The target was DOPA 4,5-dioxygenase, an enzyme named for opening the aromatic ring of DOPA. The site on it was made mostly of loops, with one stretch rich in basic residues and prolines and another lying near the C-terminus.

Target sequence: MTPTPRIKGFHAHVYFDAASLDQARELCEEAARRFPLKMGRVHEKPVGPHPDWSCQLAFKPELFGEVIPWLALHRDGLTVLVHPITGSDLRDHRDYPMWMGAIRPLDLSCLEDGEIEYEL

The binder was an antibody Fv, with these starting heavy and light variable domains: VH: EVQLVQSGAEVKKPGESLKISCKGSGYKFMMFYVGWVRQMPGKGLEWMGYIFALRGFTRYSEKFKVQVTISADKSISTAYLQWSSLKASDTAMYYCARLNNETDQQDNYDVWGQGTLVTVSS VL: DIVMTQTPLSLSVTPGQPASISCRSSQSLVDNQGNIDLHWYLQKPGQSPQLLIYEASNRFSGVPDRFSGSGSGTDFTLKISRVEAEDVGVYYCMQDFETPYTFGQGTKVEIK

Predicted starting complex, target first:
């Protein structure tokens, strides 16, 4: 029986392509204006396990109840991957993904198994 | 330690094919883009393109798009640069470099291979 | 394509004296978060390029503090406060704001 890990924070990955780049940038920038979250780079290429272009929003657990409903109402067709930060990239993406929109094929072979320290 | 090790120097004739390699070690090769950079004799650096080995995703500089093929084999942590028919004008030093491009990381070439000299002459 | 223009193309410096290299881009290199997608590389004679400065002003690991970078937008400067014999080589600025990534022409630094 494996103990349930503690949630240290969340990542929300907003997915897009060339046609929706401006839409996705504006969504992420507006989220960063409204909430005390960290907006990552707007990636115009696949990075990490992600199949699409993406932008990361990182926030503390206390913001989940505000950020997630806001994204749900304002994503306007964009796919969003949400996962907790528990200390293991592999576990977080494999076991705890939450999807708004279409489920996208993550490539988990690039992710480390085991506990690591995160910076939000 | 993070390293990129390239295949050895090549002496070829016009019209021959060639595939040179760049093997990464000390990191998760498939998580990073690998770029190829050309340096013609006595000239500056030219970005040729890159590959993301995890997905086989490539981008090319338009100048090189039909000249070369960039590929990778993630199972052996190796990127490749390939010509189907070499020209004398392909004589140059070719570098591979790792693009530091994790989700929240800067995109800069932080690790370079030692270079592969390709000489194409009759 | 973003054109990167370096000046001067060649620089001959007395050991211990300062050196300054300019790089200008044909468009702004500032991204949506205010990060500056401009980097400086040194290629010593017979060697591969090596990263010196990333994002205009940050020294890469192991780079001596006599190297500094500055600038934003389209105008960037690399400074060497006191040039040493090991600093000879060709200095390149590079943008990775958009593909194709492009380099400046290079600035050859020599000791006189």

Binder residues are labelled heavy or light, and numbering runs sequentially along each chain instead of following an antibody scheme. All structures and outcomes here were computed, with each verdict resting on the score of a predicted interface and none on an experiment.

In the starting model, aromatic residues from heavy CDR-H1 and CDR-H2 lay against target K45 through G48. Acidic light-chain residues gathered around target R41, and the heavy chain also reached target D107 and C110. Each candidate was built on the best design up to that point, the incumbent, and compared with it.

Light E55D, in CDR-L2, left the ranking essentially unchanged. The glutamate had formed a salt bridge with target R41, and the aspartate formed one too, despite being a methylene shorter. Elsewhere, heavy F57 picked up a contact with target K45. Either acid could apparently reach the long, flexible arginine, and the starting design remained the incumbent.

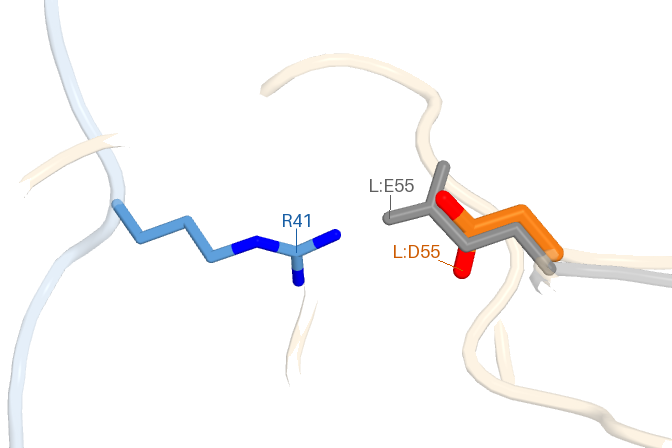
Light E55D beside target R41, with the old side chain in gray, the new one in orange and the target residue in blue. Throughout, dashed lines are the polar contacts of just the one model drawn; only those that persist from model to model count as bonds in the text.

Heavy M31A, in CDR-H1, brought a predicted gain. Methionine had rested against target C110, and the much smaller alanine still did. Meanwhile, heavy F57 came into contact with target K45, and light Q33 with target M39. A methyl group was evidently enough to reach the cysteine, and removing the rest of the side chain may have let the Fv settle more comfortably across the site. The mutation was carried forward.

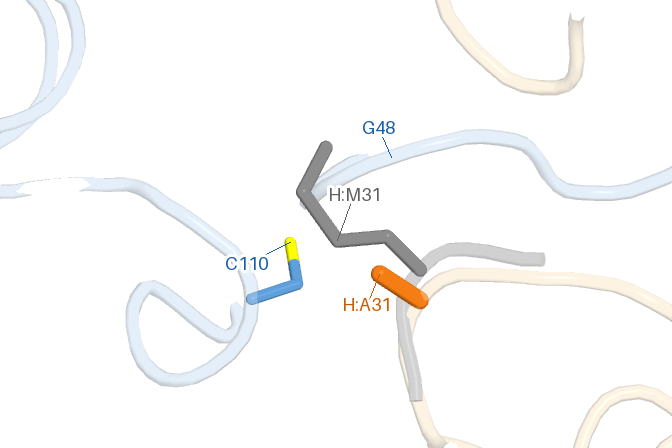
Heavy M31A with target G48 and C110.

Heavy M30I + Q106S, pairing a CDR-H1 mutation with one in CDR-H3, ranked far better than the incumbent. At heavy position 30, methionine had touched target S109, whereas isoleucine lay against both S109 and C110. At heavy position 106, glutamine had made no lasting contact, whereas serine hydrogen-bonded to target R41. The backbone of heavy D104 also gained a hydrogen bond to that arginine, although heavy A31 lost its contact with target C110.

A compact, branched isoleucine could suit the nonpolar cysteine side chain, and a small serine could help CDR-H3 approach the arginine. Neither mutation was tried alone, so the credit belonged to the pair, and both entered the incumbent.

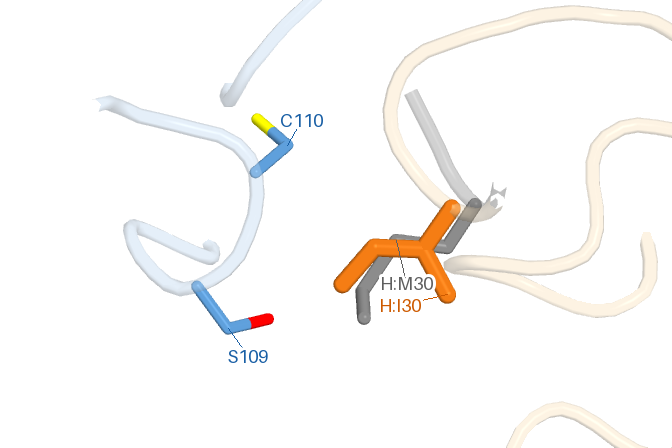
Heavy M30I with target S109 and C110.

Heavy Y33E, in CDR-H1, produced a large predicted loss. The tyrosine had been leaning on target K45 while hydrogen-bonding to the backbone of target P46. A glutamate near a lysine might look attractive on paper, but the model could not place this candidate on the target reliably, leaving no new contacts to interpret. The likeliest reading was that a negative charge could not replace the ring and its hydroxyl. The tyrosine stayed.

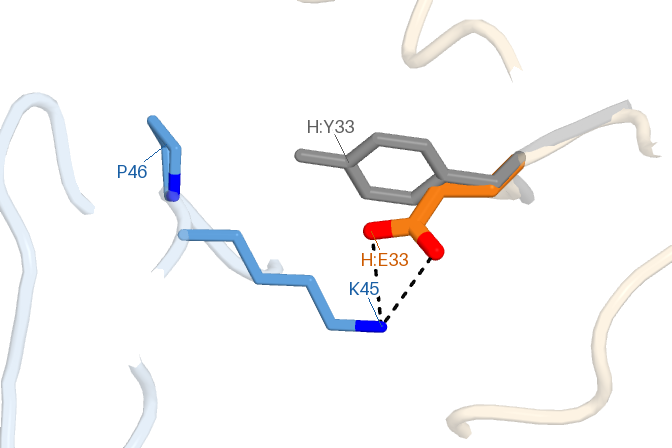
Heavy Y33E with target K45 and P46.

With heavy Y33L, the candidate was a far poorer predicted binder than the incumbent. Leucine offered a hydrophobic surface that might have met the aliphatic stem of target K45, but it lacked the reach, flat face and hydroxyl of tyrosine. Again, no trustworthy binding geometry emerged. Together, the two substitutions suggested that neither charge nor hydrophobicity alone sufficed here, though they did not separate the value of the ring from that of its hydrogen bond. The incumbent stood.

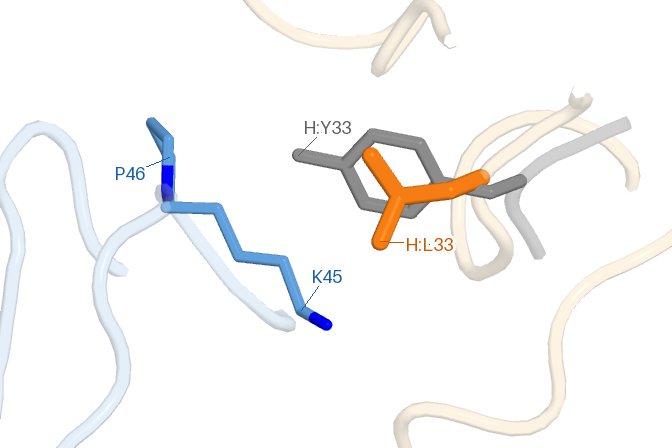
Heavy Y33L with target K45 and P46.

Light D37Y, in CDR-L1, was superior by the score. It exchanged a salt bridge with target R41 for a tyrosine packed against the same residue. Arginine's flat guanidinium group often sits well against an aromatic ring, which may explain why this charge pair could be spared.

Other contacts shifted too. Heavy D104 now hydrogen-bonded to the backbone of target R41 in place of its earlier bond to that residue, and heavy A31 regained target C110. Light Q33 gave up hydrogen bonds to the backbone of target M39 and G40. The benefit may therefore have come partly from this wider adjustment. The candidate became the incumbent.

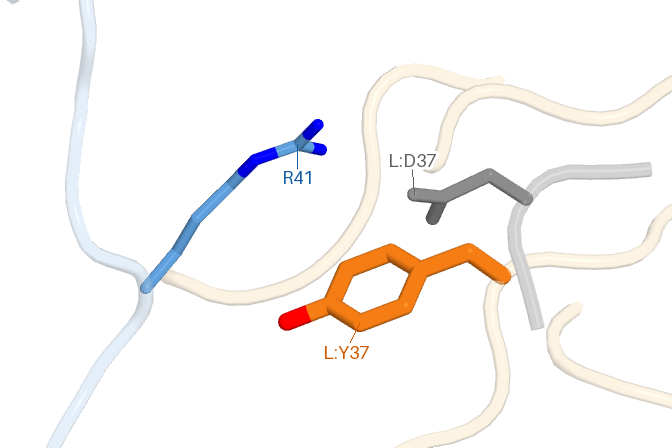
Light D37Y with target R41.

Heavy S106K ranked worse. In the incumbent, this CDR-H3 serine by now only grazed target R41, and the lysine did no more, so the contacts did not explain the drop. A long, positive side chain may have been unwelcome near the arginine, or may have suited the loop less well. Serine was retained.

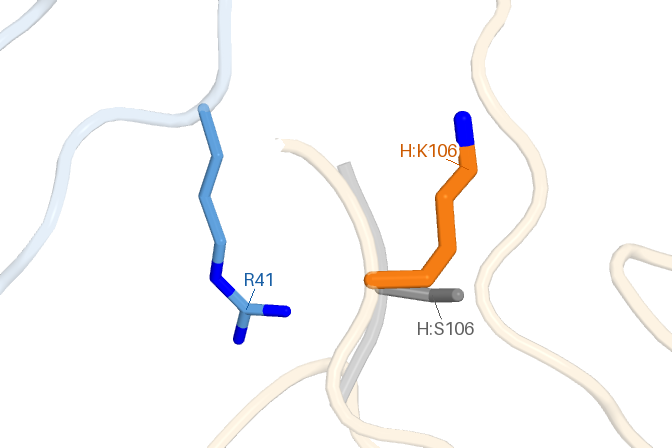
Heavy S106K with target R41.

Heavy Y109F, also in CDR-H3, scored about level with the incumbent. Neither tyrosine nor phenylalanine made a persistent contact with the target, so the deleted hydroxyl had no evident job at the interface. The mutation was not adopted.

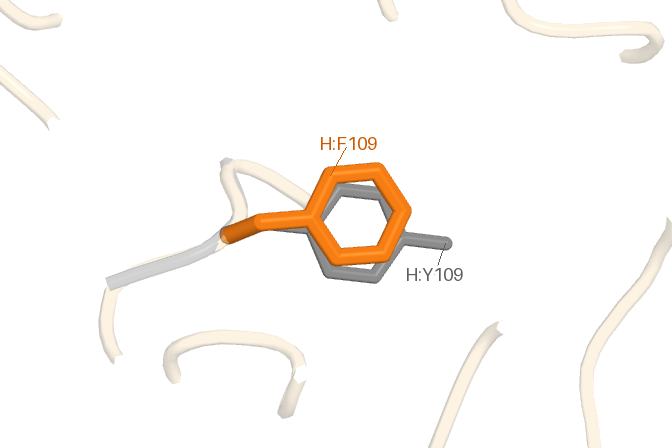
Heavy Y109F, with no target residue near enough to be drawn.

A predicted loss followed heavy F57W + Q105E. In CDR-H2, tryptophan covered target K45 and P46 just as phenylalanine had. In CDR-H3, the hydrogen bond from the backbone of heavy Q105 to target R41 disappeared, and the new glutamate formed a salt bridge with target K38. Packing was also lost between heavy A31 and target C110, and between heavy D104 and target H43.

The larger ring may have nudged the interface, or the new charge pair may have drawn CDR-H3 out of position. The two effects could not be separated, and neither mutation was kept.

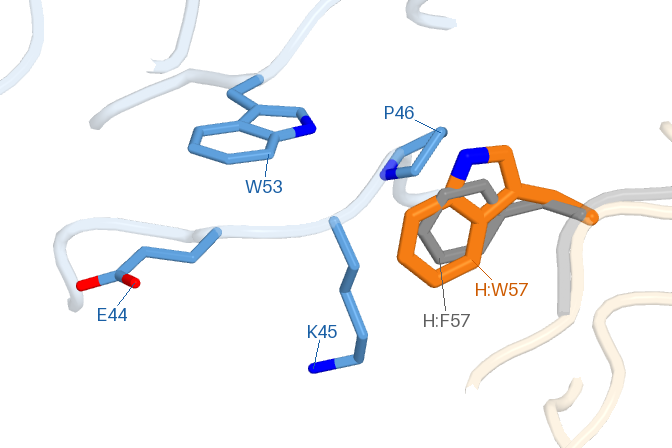
Heavy F57W with target E44, K45, P46 and W53.

Heavy R55N + L99E made no appreciable difference to the ranking. The CDR-H2 arginine had hydrogen-bonded to the backbone of target P49 and H50 and rested on P51, while the shorter asparagine merely brushed target P46. In CDR-H3, the glutamate turned leucine's glancing contact with target K45 into a salt bridge. Light Y101 also gained a hydrogen bond to that lysine, and the backbone of light F97 gained one to target R41.

Gains in one region plausibly offset losses in the other, although without the single mutants it remained possible that both were neutral. The incumbent was unchanged.

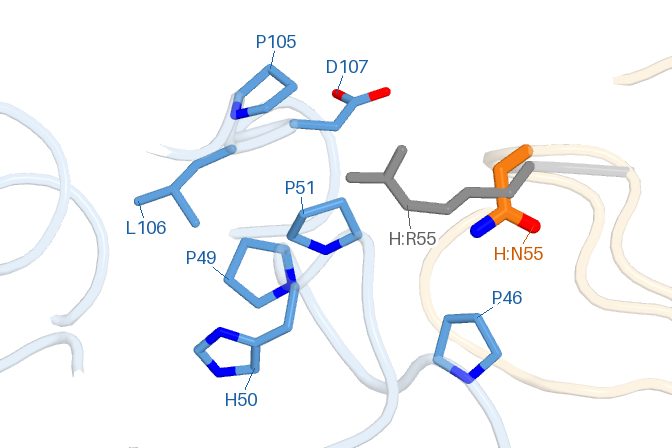
Heavy R55N with target P46, P49, H50, P51 and P105 through D107.

Heavy N108Y came out roughly even with the incumbent. This CDR-H3 position had no stable target contact as either asparagine or tyrosine. Nearby, heavy D104 lost a hydrogen bond to the backbone of target R41 and its packing against target H43, at no clear cost. The larger residue seemed to be tolerated, but it was not carried forward.

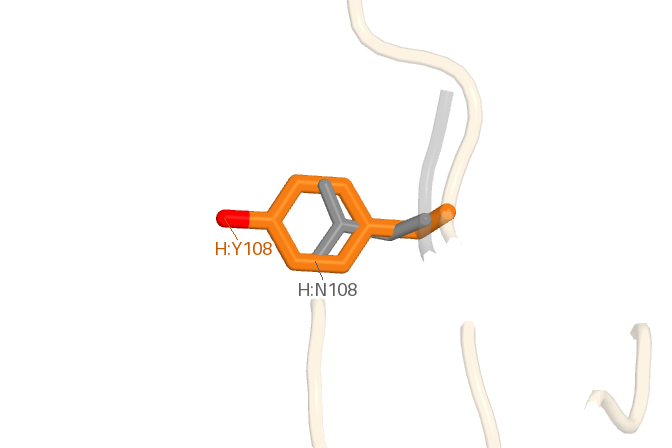
Heavy N108Y, with no target residue within drawing distance.

Light Y101Q, in CDR-L3, was neither superior nor inferior by the score. The tyrosine had only skimmed target K45, and the glutamine made no consistent contact. Such a marginal touch apparently contributed little, and the incumbent kept its place.

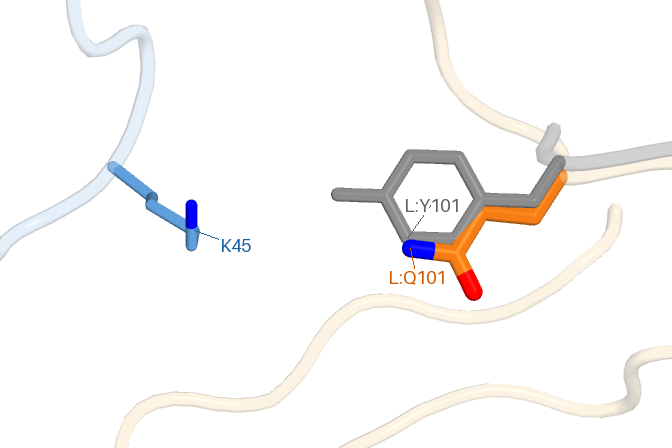
Light Y101Q with target K45.

Heavy D104N gave a comparable predicted binder. Asparagine preserved this CDR-H3 residue's backbone-to-backbone hydrogen bond with target R41, its hydrogen bond to target H43 and its packing against target Q56. It lost the aspartate's additional bond to the backbone of target R41 and the packing on H43, but added a hydrogen bond to Q56. Shape and hydrogen bonding thus seemed to matter more here than charge. Aspartate remained in the incumbent.

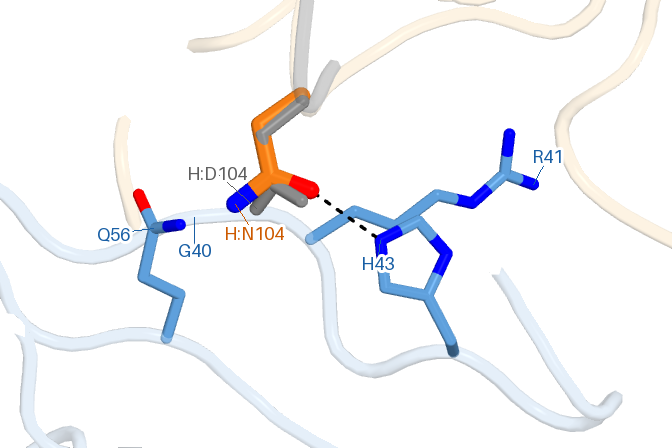
Heavy D104N with target G40, R41, H43 and Q56.

Heavy Y50A, in CDR-H2, was inferior by the score. The tyrosine had lain against target K45, and alanine no longer held any contact with the target. Heavy Y33 lost its packing on target P46, while heavy R59 came up against target K45, bringing positive charges close together. The ring may therefore have both supported the lysine and kept its neighbours in place. The mutation was dropped.

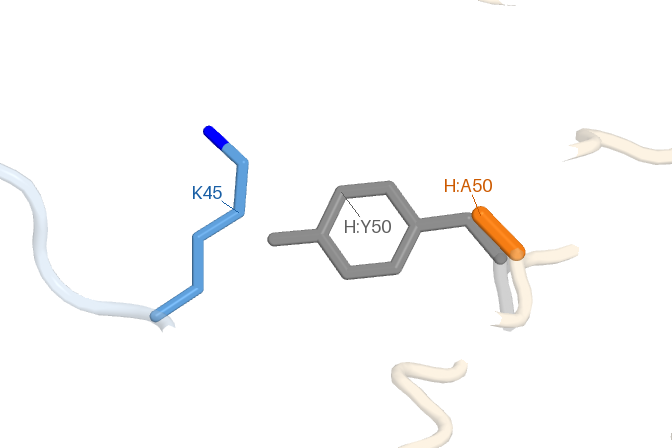
Heavy Y50A with target K45.

The best design overall carried heavy M30I + M31A + Q106S and light D37Y. It ranked far better than the start, and its interface was predicted with confidence.

Final sequences: VH: EVQLVQSGAEVKKPGESLKISCKGSGYKFIAFYVGWVRQMPGKGLEWMGYIFALRGFTRYSEKFKVQVTISADKSISTAYLQWSSLKASDTAMYYCARLNNETDQSDNYDVWGQGTLVTVSS VL: DIVMTQTPLSLSVTPGQPASISCRSSQSLVDNQGNIYLHWYLQKPGQSPQLLIYEASNRFSGVPDRFSGSGSGTDFTLKISRVEAEDVGVYYCMQDFETPYTFGQGTKVEIK

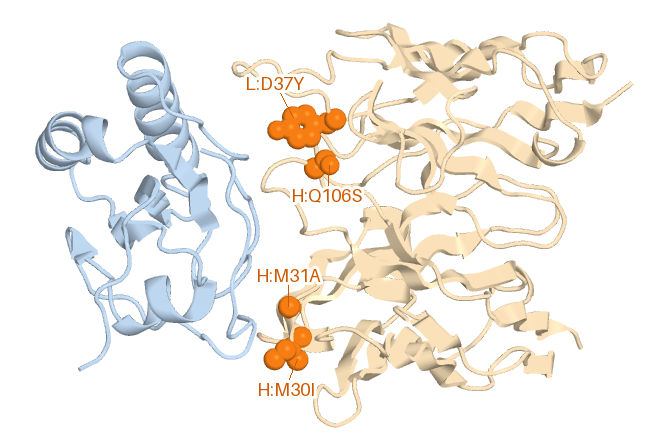
The whole final complex, with the target in pale blue, the binder in pale orange and the side chains that differ from the start as orange spheres.

Above all, the predictions favored a binder that engaged the target loop from R41 to P51. Around target K45 and P46, they preferred tyrosines at heavy 33 and 50, accompanied in the final model by heavy F52 and F57. At target R41, they preferred tyrosine to aspartate at light 37, while heavy D107 and light D96 supplied salt bridges, the former also reaching target K45. The backbone of heavy 104 and 105 hydrogen-bonded to the same arginine, and either aspartate or asparagine served at heavy 104. Beside target S109 and C110, the favored side chains were compact and nonpolar: alanine at heavy 31 and isoleucine at heavy 30, the latter tested only together with serine at heavy 106.

The predictions argued against glutamate or leucine at heavy 33, alanine at heavy 50, lysine at heavy 106 and the combination heavy F57W + Q105E. They were indifferent to the mutations tried at light 55 and 101 and at heavy 108 and 109, and tolerated heavy R55N alongside L99E. A new salt bridge was no guarantee of a predicted gain, and the best-ranked design met the target's basic side chains with aromatic rings as well as acids.